A protein surface that mixes positive charges, negative charges and exposed hydrocarbon poses an awkward problem: a binder must complement each patch while keeping like charges apart. The archaeal DNA-binding protein AMDU3_IPLC00004G0212 presented such a site, largely helical, to an antibody Fv.

Target: MTDDRELEEIKRKRLADLQNQAAANQAMQDREEIQRKAAEKERQDIVKRFVTPEAYERLTNVKLVRPELVENVENQIIMLAQSGRLNRLITDAEVKSLLARLSEKRETKIERR

Starting Fv: VH: EVQLEESGPELVRPGTSVKISCKASGYTFTDYDIGWVKQRPGHGFEWIGDIDLEDGGTTNNEKFRGKAILTADTSSSTAYMQLSSLTSEDSAVYFCARIDLSGQSLDYWGQGTSVTVSS VL: DIVLTQAAFSNPVTLGASASISCRSSKSSVDLFGNPLLYWYLQKPGQSPQLLIYQGSKRASGAPDRFSGSGSGTDFTLRISRVEAEDVGVYYCAQDDDGPYTFGGGTKLEIK

Predicted starting complex, target first:
Amino acid sequence: MTDDRELEEIKRKRLADLQNQAAANQAMQDREEIQRKAAEKERQDIVKRFVTPEAYERLTNVKLVRPELVENVENQIIMLAQSGRLNRLITDAEVKSLLARLSEKRETKIERR
Amino acid sequence: EVQLEESGPELVRPGTSVKISCKASGYTFTDYDIGWVKQRPGHGFEWIGDIDLEDGGTTNNEKFRGKAILTADTSSSTAYMQLSSLTSEDSAVYFCARIDLSGQSLDYWGQGTSVTVSS
Amino acid sequence: DIVLTQAAFSNPVTLGASASISCRSSKSSVDLFGNPLLYWYLQKPGQSPQLLIYQGSKRASGAPDRFSGSGSGTDFTLRISRVEAEDVGVYYCAQDDDGPYTFGGGTKLEIK
């Protein structure tokens, strides 16, 4: 049979283990957030490097309203940049065309209600 | 059905201004740009410029800088082109056209507005 | 400055025959994916232009399937199979080069 002293030591050790596990979980979450922010910054640095200032401003403005569309356009820009096929900046007109092309499904389904 | 209806013919005197309207119907006006094109016999077609109907920004052919001003009223789905300081060189038919941004083509055209500058 | 060169007249054709119209550009223009930014328009007598071909070879909505576009770089051709009387008009090529939208001088289709 466990006496009162042995029970209290078991309870104290269990509390310490839970506190250690919580601290480890928090440290892992903090490291993951830092890595996520660094990856997003790198992504934006690539996009900004390969578009004109007017094109980047357009992407920033559209992102406020349609973030998933802009993410798709940014993916296209990054793919073109990484393929080595870009030898110039992507213009505002080209970004407008990409935005329109990737949003075609919504435009073709406009209905009167 | 997509339609662009331009304002009627203009007979005007040199040195004056004229404002041509282009009323759009059958689609969401702000989803497309509107371009303007000049046609004269012996000179073919000349692109004047276009207007972005979401933000009002314009792109103009340098030849028409100071000559043509492009505006729009989204509440009435109407684009406008004002021609100023008119001369006989401005006598032409002027078309508005919808720009399909995905293909970057002029996919629907107005019927054209004849402008005659007579001294 | 871009120049699009077209002959002013096509060779006359009989109804039902094929016709070809050439367009030469002084500068190649393509989109981000390599598609030509070249277009074909038809202006029938007394009418507004209508879009027939975009991206050098793709038929616009409403264009009959007897119209086809081909070519790349600076040399492009519009082909009309089984020419009909309603195909009479002036055919214009046009090119978009990031702001300046340039038209050729037009080629008049003649039926003999």
């Amino acid at each position: 049979m466990t006496d009162d002293r042995e029970l209290e030591e078991i309870k104290r050790k269990r509390l310490a283990d839970l506190q250690n596990q919580a601290a480890a979980n928090q440290a892992m979450q903090d490291r993951e957030e830092i890595q996520r922010k660094a990856a997003e910054k790198e992504r934006q640095d690539i996009v900004k490097r390969f578009v004109t200032p007017e094109a980047y401003e357009r992407l920033t403005n559209v992102k406020l309203v349609r973030p998933e569309l802009v993410e798709n356009v940014e993916n296209q820009i990054i793919m073109l940049a990484q393929s080595g096929r870009l030898n110039r900046l992507i213009t505002d007109a080209e970004v407008k065309s990409l935005l329109a092309r990737l949003s075609e499904k919504r435009e073709t389904k406009i209905e009167r209600r | 059905e997509v339609q662009l209806e331009e304002s009627g013919p203009e007979l005007v005197r040199p040195g004056t201004s004229v404002k041509i309207s282009c009323k759009a119907s059958g689609y969401t006006f702000t989803d497309y740009d509107i371009g303007w094109v000049k046609q004269r016999p012996g000179h073919g077609f000349e692109w004047i410029g276009d207007i972005d109907l979401e933000d009002g920004g314009t792109t103009n052919n340098e030849k028409f800088r100071g000559k043509a001003i492009l505006t729009a009223d989204t509440s009435s789905s109407t684009a406008y082109m004002q021609l100023s300081s008119l001369t006989s060189e401005d006598s032409a038919v002027y078309f508005c056209a919808r720009i399909d941004l995905s293909g970057q083509s002029l996919d629907y055209w107005g019927q054209g507005t004849s402008v005659t500058v007579s001294s | 400055d871009i120049v699009l060169t077209q002959a002013a007249f096509s060779n006359p054709v009989t109804l039902g025959a094929s016709a070809s119209i050439s367009c030469r550009s002084s500068k190649s223009s393509v989109d981000l994916f390599g598609n030509p930014l070249l277009y074909w328009y038809l202006q029938k007598p007394g009418q507004s232009p209508q879009l027939l071909i975009y991206q050098g070879s793709k038929r616009a909505s409403g264009a009959p399937d007897r119209f086809s576009g081909s070519g790349s770089g600076t040399d492009f051709t519009l082909r009309i199979s089984r020419v009909e009387a309603e195909d009479v008009g002036v055919y214009y090529c046009a090119q978009d080069d990031d702001g300046p939208y340039t038209f050729g001088g037009g080629t008049k289709l003649e039926i003999k």

All structures and binding changes described here were computed by a model that assessed predicted interfaces, and none was measured. Antibody residues are marked HC (heavy chain) or LC (light chain), and unmarked residues belong to the target. Numbering runs sequentially along each chain.

In the starting design, the first incumbent, HC Asp33 formed a salt bridge with Lys96, HC Asp55 with Arg58, and HC Asp52 with both. The third HC loop lay along the helix bearing Lys96, Ser97 and Arg101. LC Asp31 paired with Arg101, while LC Leu32 and LC Phe33 covered a hydrophobic patch around Leu98.

Round 1 combined HC Asp31→Ser/HC Gln104→Glu/LC Asp98→Thr and gave a poorer predicted binder. HC Gln104 had rested against Ser97 and LC Asp98 had hydrogen-bonded to Thr91, whereas HC Asp31 had no regular partner. The variant could not be placed reliably, so the cause remained unclear.

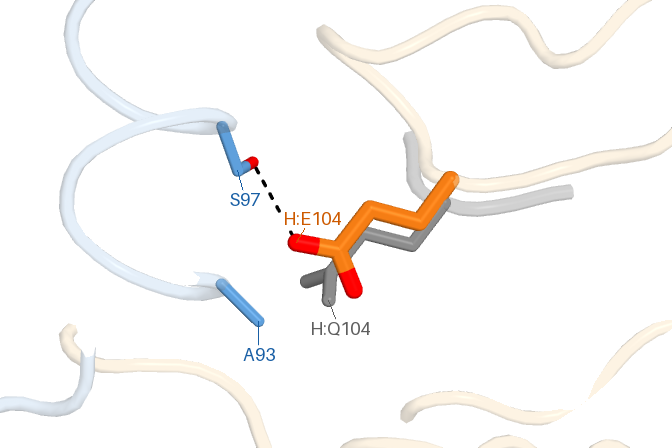
HC Gln104→Glu with Ala93 and Ser97, showing the old side chain in gray, the new one in orange and target residues in blue. Each close-up shows one of several predicted models, with close polar atoms joined by dashes; a bond that most other predictions lack is treated as absent in the text.

In round 2, HC Leu53→Pro/HC Leu101→Asn was predicted to destabilize the complex greatly. HC Leu101 had lain against Lys96, its backbone hydrogen-bonded to Ser97. No dependable new geometry emerged, but asparagine may have offered too little packing surface, or proline may have distorted the loop carrying HC Asp52.

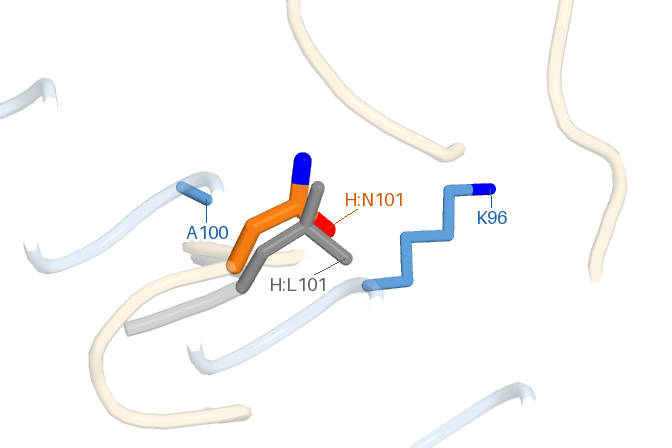
HC Leu101→Asn, shown with Lys96 and Ala100.

Round 3, HC Leu101→Ile/LC Phe33→Lys, produced a far poorer predicted binder. Its position on the target was uncertain. LC Phe33 had covered Leu98 and Arg101, a hydrophobic and cationic setting that probably suited lysine badly, although the altered branching at HC 101 could also have mattered.

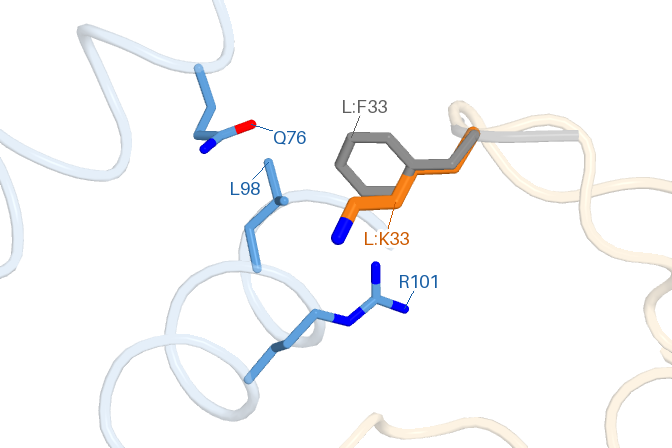
LC Phe33→Lys with Gln76, Leu98 and Arg101, the variant superimposed on the earlier pose.

Round 4 introduced HC Tyr32→Pro/HC Leu101→Asp/HC Ser102→Ala, which was predicted to destabilize the complex severely. HC Ser102 had hydrogen-bonded to Glu104 and, through its backbone, to Arg101. With no trustworthy pose to inspect, burial of aspartate and strain from proline beside HC Asp33 were only possible explanations.

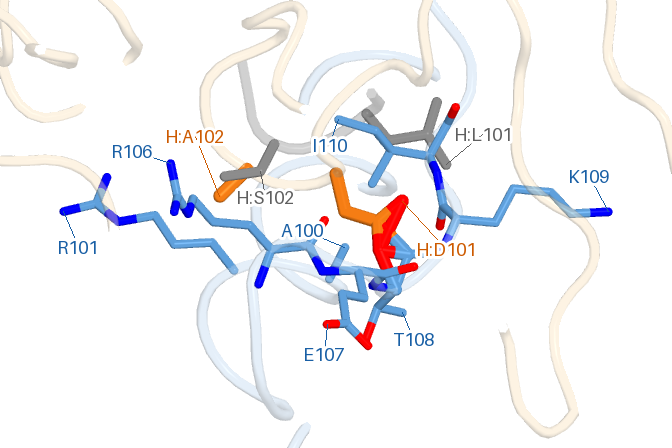
HC Leu101→Asp/HC Ser102→Ala with Ala100, Arg101 and the stretch from Arg106 to Ile110.

In round 5, HC Gly57→Arg/HC Ser102→Ala gave a better predicted binder, which became the incumbent. Where glycine had made no lasting contact, HC Arg57 reached Glu57 and Asp92, forming salt bridges that apparently outweighed its closeness to Arg58. HC Ala102 gave up the bond to Glu104, but nestled against Ala100 and Arg101 and made a backbone hydrogen bond to Ser97. Either edit could have supplied the gain.

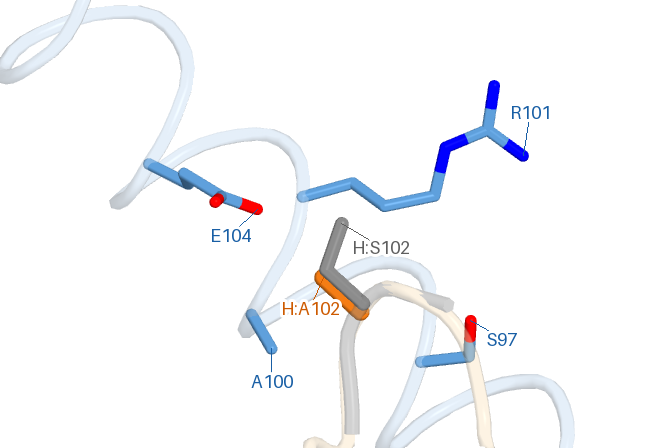
HC Ser102→Ala with Ser97, Ala100, Arg101 and Glu104.

Round 6, HC Asp33→Ser/HC Glu54→Pro/HC Arg57→Lys, was predicted to destabilize the complex strongly. The new contacts could not be established. Lysine preserved the charge at HC 57, so suspicion fell more on removing a salt-bridge partner of Lys96, or on constraining the second HC loop with proline.

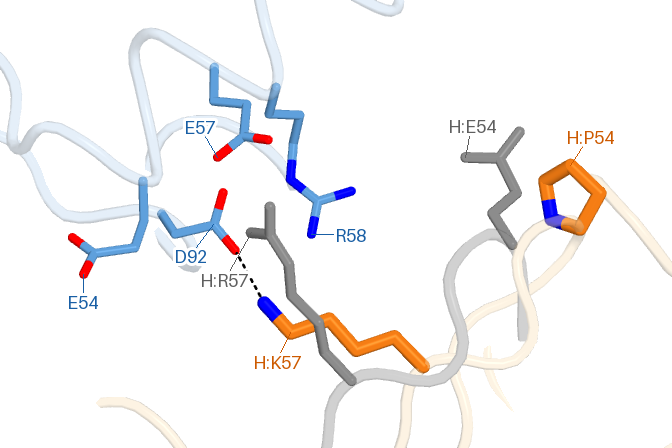
HC Arg57→Lys/HC Glu54→Pro with the target's Glu54, Glu57, Arg58 and Asp92.

Round 7 brought HC Tyr32→Gly/HC Leu101→His, a pair that was predicted to stabilize the complex and was carried forward. Histidine reproduced leucine's contacts with Lys96 and Ser97, HC 32 had no consistent partner before or after, and LC Asp98 lost its hydrogen bond to Thr91. These contacts did not explain the improvement.

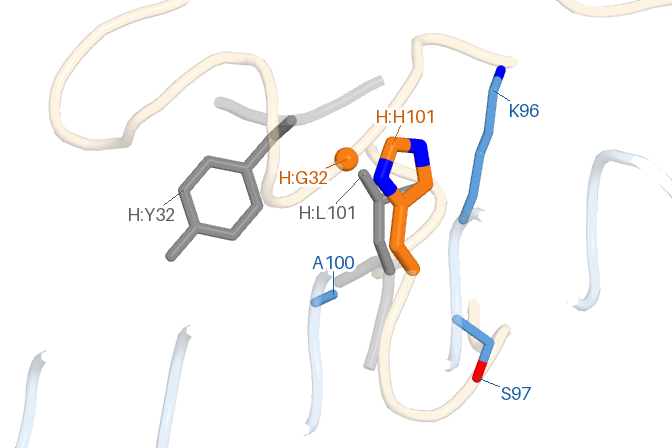
HC Leu101→His/HC Tyr32→Gly with Lys96, Ser97 and Ala100.

With HC Asp52→Leu/LC Leu32→Phe, round 8 yielded a much poorer predicted binder. HC Leu52 merely grazed Lys96, where aspartate had bridged both it and Arg58. The salt bridges from HC Asp55 to Arg58 and HC Arg57 to Glu57 also disappeared. LC Phe32 still met Leu80 and Ile90 but left Leu98 for Leu86 and Arg88. The broken charge network seemed the likelier cause.

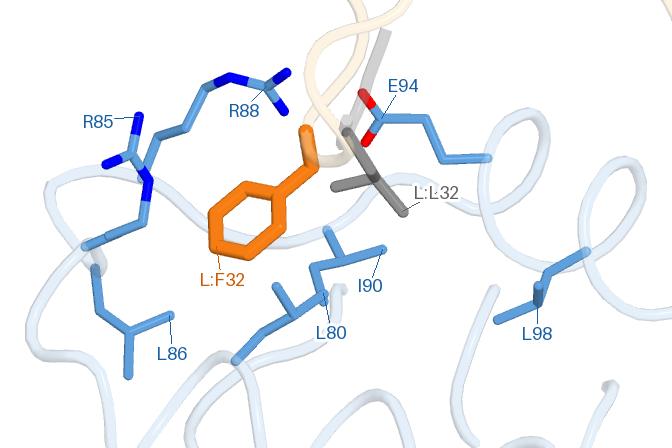
LC Leu32→Phe among Leu80, Leu86, Arg88, Ile90, Glu94 and Leu98.

In round 9, HC Asp33→Ser/HC Asp52→Asn was predicted to destabilize the complex sharply. Both carboxylates that had held Lys96 were gone, and no credible binding arrangement was found. Because serine and asparagine can still form hydrogen bonds, the result suggested that this lysine needed a negative charge opposite it.

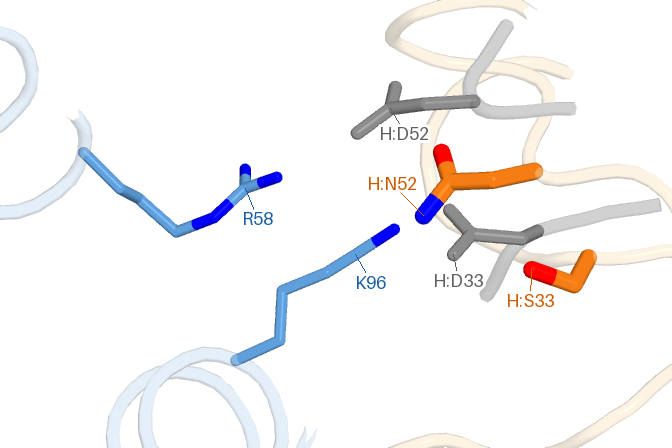
HC Asp52→Asn/HC Asp33→Ser with Arg58 and Lys96.

Round 10 tested HC Asp52→Arg/HC Asp55→Glu, and the variant was a far poorer predicted binder. HC Arg52 paired with Asp92, which HC Arg57 relinquished, and brought positive charge close to Lys96. HC Glu55 kept the bridge to Arg58 but approached the acidic Asp92. Exchanging attractions for repulsions probably accounted for the loss.

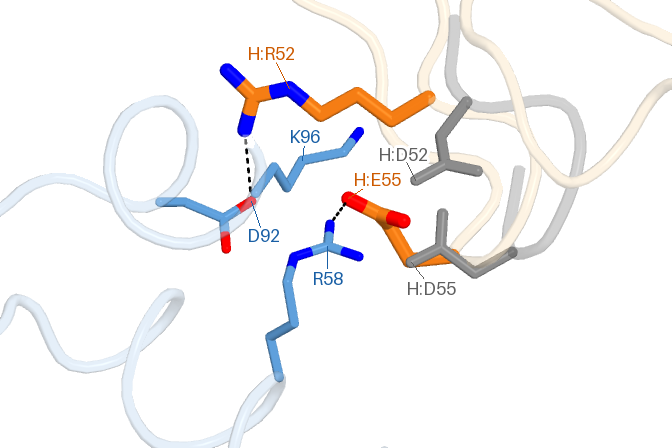
HC Asp52→Arg/HC Asp55→Glu with Arg58, Asp92 and Lys96.

The edits of round 11, LC Val30→Ala/LC Asp31→Gly/LC Leu32→Ile, were predicted to destabilize the complex. Isoleucine retained leucine's partners, and the backbone of LC Ala30 gained a hydrogen bond to Arg88. LC Gly31, however, only brushed Arg88 and Glu94, leaving the lost salt bridge to Arg101 as the most plausible explanation.

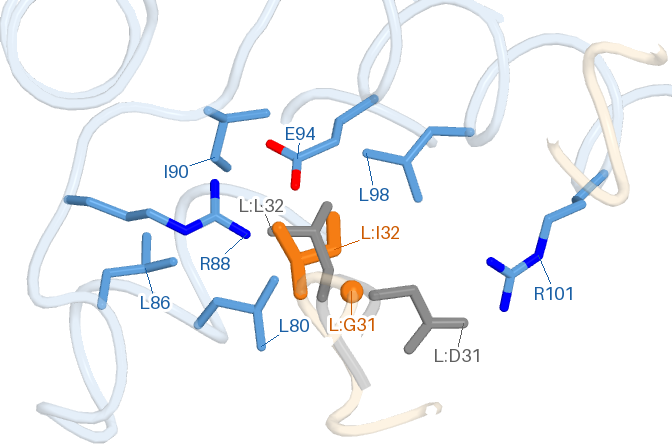
LC Leu32→Ile/LC Asp31→Gly with Leu80, Arg88, Ile90, Glu94, Leu98 and Arg101.

Round 12, HC Arg57→Gly/HC Ala102→Ser, restored two starting residues and gave a poorer predicted binder. The bridges to Glu57 and Asp92 vanished, and serine lay against Ala100 and Arg101 without alanine's backbone bond to Ser97. This agreed with round 5 but again left the two edits unseparated.

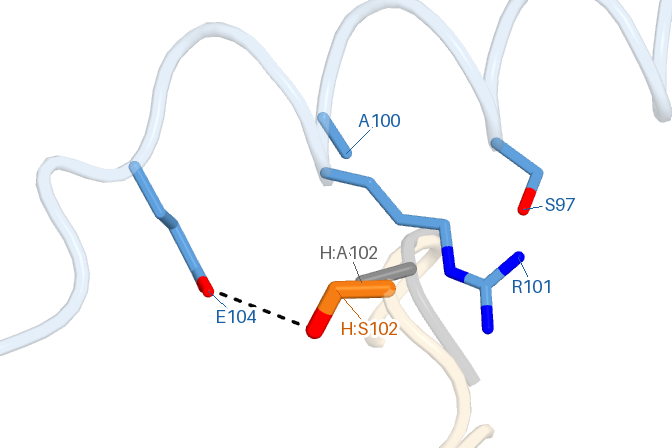
HC Ala102→Ser with Ser97, Ala100, Arg101 and Glu104.

In round 13, HC Asp33→Tyr/HC Ala102→Leu was predicted to destabilize the complex greatly. Tyrosine replaced a salt bridge with packing against Ala93 and Lys96, while leucine pressed on Glu94, Ser97, Leu98 and Arg101. The antibody shifted, parting HC His101 from Lys96 and breaking the bridge between LC Asp31 and Arg101. Added bulk appeared to cost more than the new packing returned.

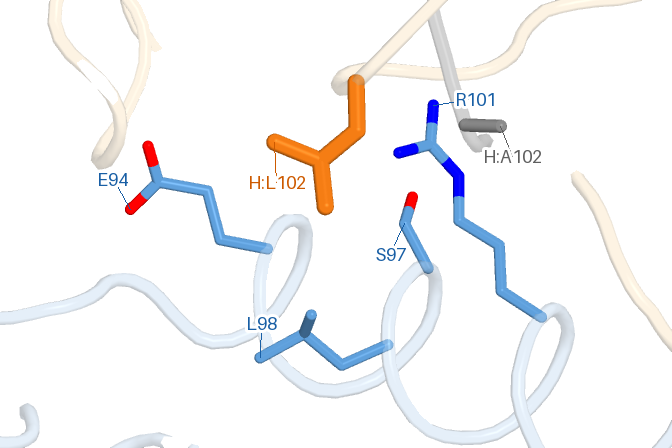
HC Ala102→Leu with Glu94, Ser97, Leu98 and Arg101, the earlier binder superimposed on the new pose.

Round 14 combined HC Gly103→Asp/HC Gln104→Arg/LC Phe33→Trp and gave a better predicted binder, the new incumbent. HC Asp103 only skimmed Arg101, HC Arg104 leaned on Ala93 instead of Ser97, and HC His101 lost its backbone bond to Ser97. Tryptophan kept the contacts with Leu98 and Arg101. Its broader ring may have covered them better, but its contribution was not isolated.

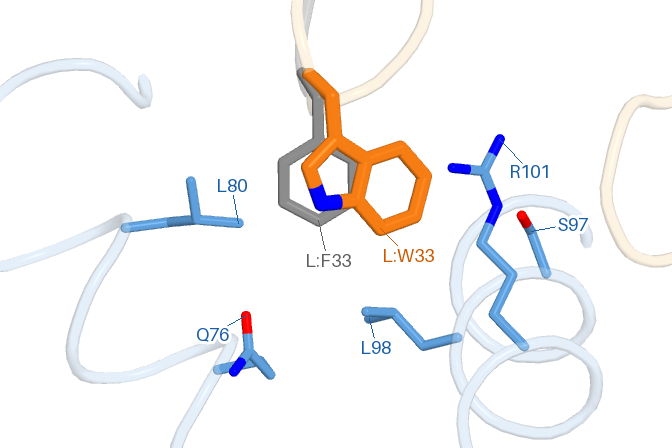
LC Phe33→Trp with Gln76, Leu80, Ser97, Leu98 and Arg101.

In round 15, HC Arg57→Tyr/LC Trp33→Tyr was predicted to destabilize the complex. LC Tyr33 stayed on Leu98 and Arg101 and added a hydrogen bond to Gln76. HC Tyr57 simply rested on Glu54, whereas arginine had bonded to that residue's backbone and bridged Glu57 and Asp92. Those losses probably mattered, though the smaller ring at LC 33 may have contributed.

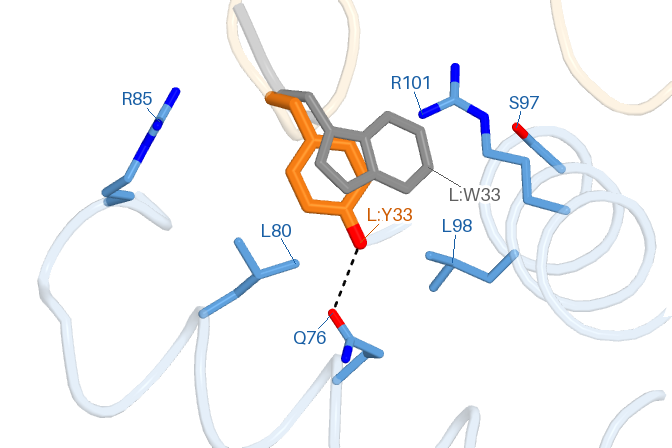
LC Trp33→Tyr with Gln76, Leu80, Arg85, Ser97, Leu98 and Arg101.

The best design overall came from round 14 and carried HC Tyr32→Gly/HC Gly57→Arg/HC Leu101→His/HC Ser102→Ala/HC Gly103→Asp/HC Gln104→Arg/LC Phe33→Trp. It was a far better predicted binder than the starting Fv, with an interface modelled at moderate confidence.

Final Fv: VH: EVQLEESGPELVRPGTSVKISCKASGYTFTDGDIGWVKQRPGHGFEWIGDIDLEDGRTTNNEKFRGKAILTADTSSSTAYMQLSSLTSEDSAVYFCARIDHADRSLDYWGQGTSVTVSS VL: DIVLTQAAFSNPVTLGASASISCRSSKSSVDLWGNPLLYWYLQKPGQSPQLLIYQGSKRASGAPDRFSGSGSGTDFTLRISRVEAEDVGVYYCAQDDDGPYTFGGGTKLEIK

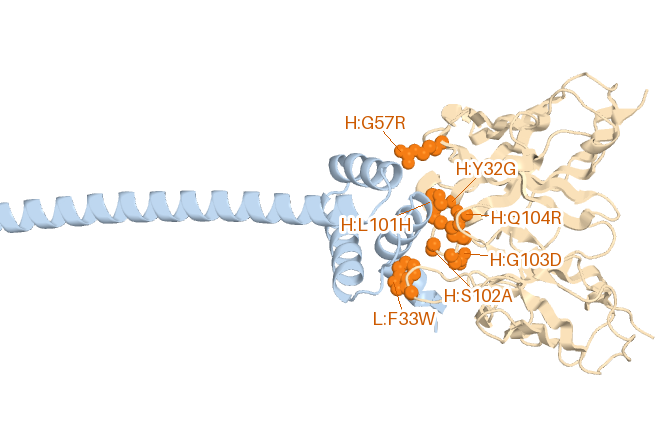
The whole final complex, with the target in pale blue, the binder in pale orange and side chains that differ from the start as orange spheres.

The predictions favored matched charges beside a hydrophobic contact. Aspartates at HC 33, 52 and 55 met Lys96 and Arg58, arginine at HC 57 met Glu57 and Asp92, and aspartate at LC 31 met Arg101. An aliphatic side chain at LC 32 covered Leu80, Ile90 and Leu98, next to a large aromatic at LC 33. Along the helix, the preferred combination had histidine at HC 101, a small alanine at HC 102 and arginine at HC 104.

Since every round changed several residues, these preferences remained inferences. The clearest warning was against removing the negative charge at HC 33 or HC 52, which always accompanied a large predicted loss. The predictions also disfavored designs with new prolines in the first two HC loops, lysine at LC 33 or a bulky side chain at HC 102.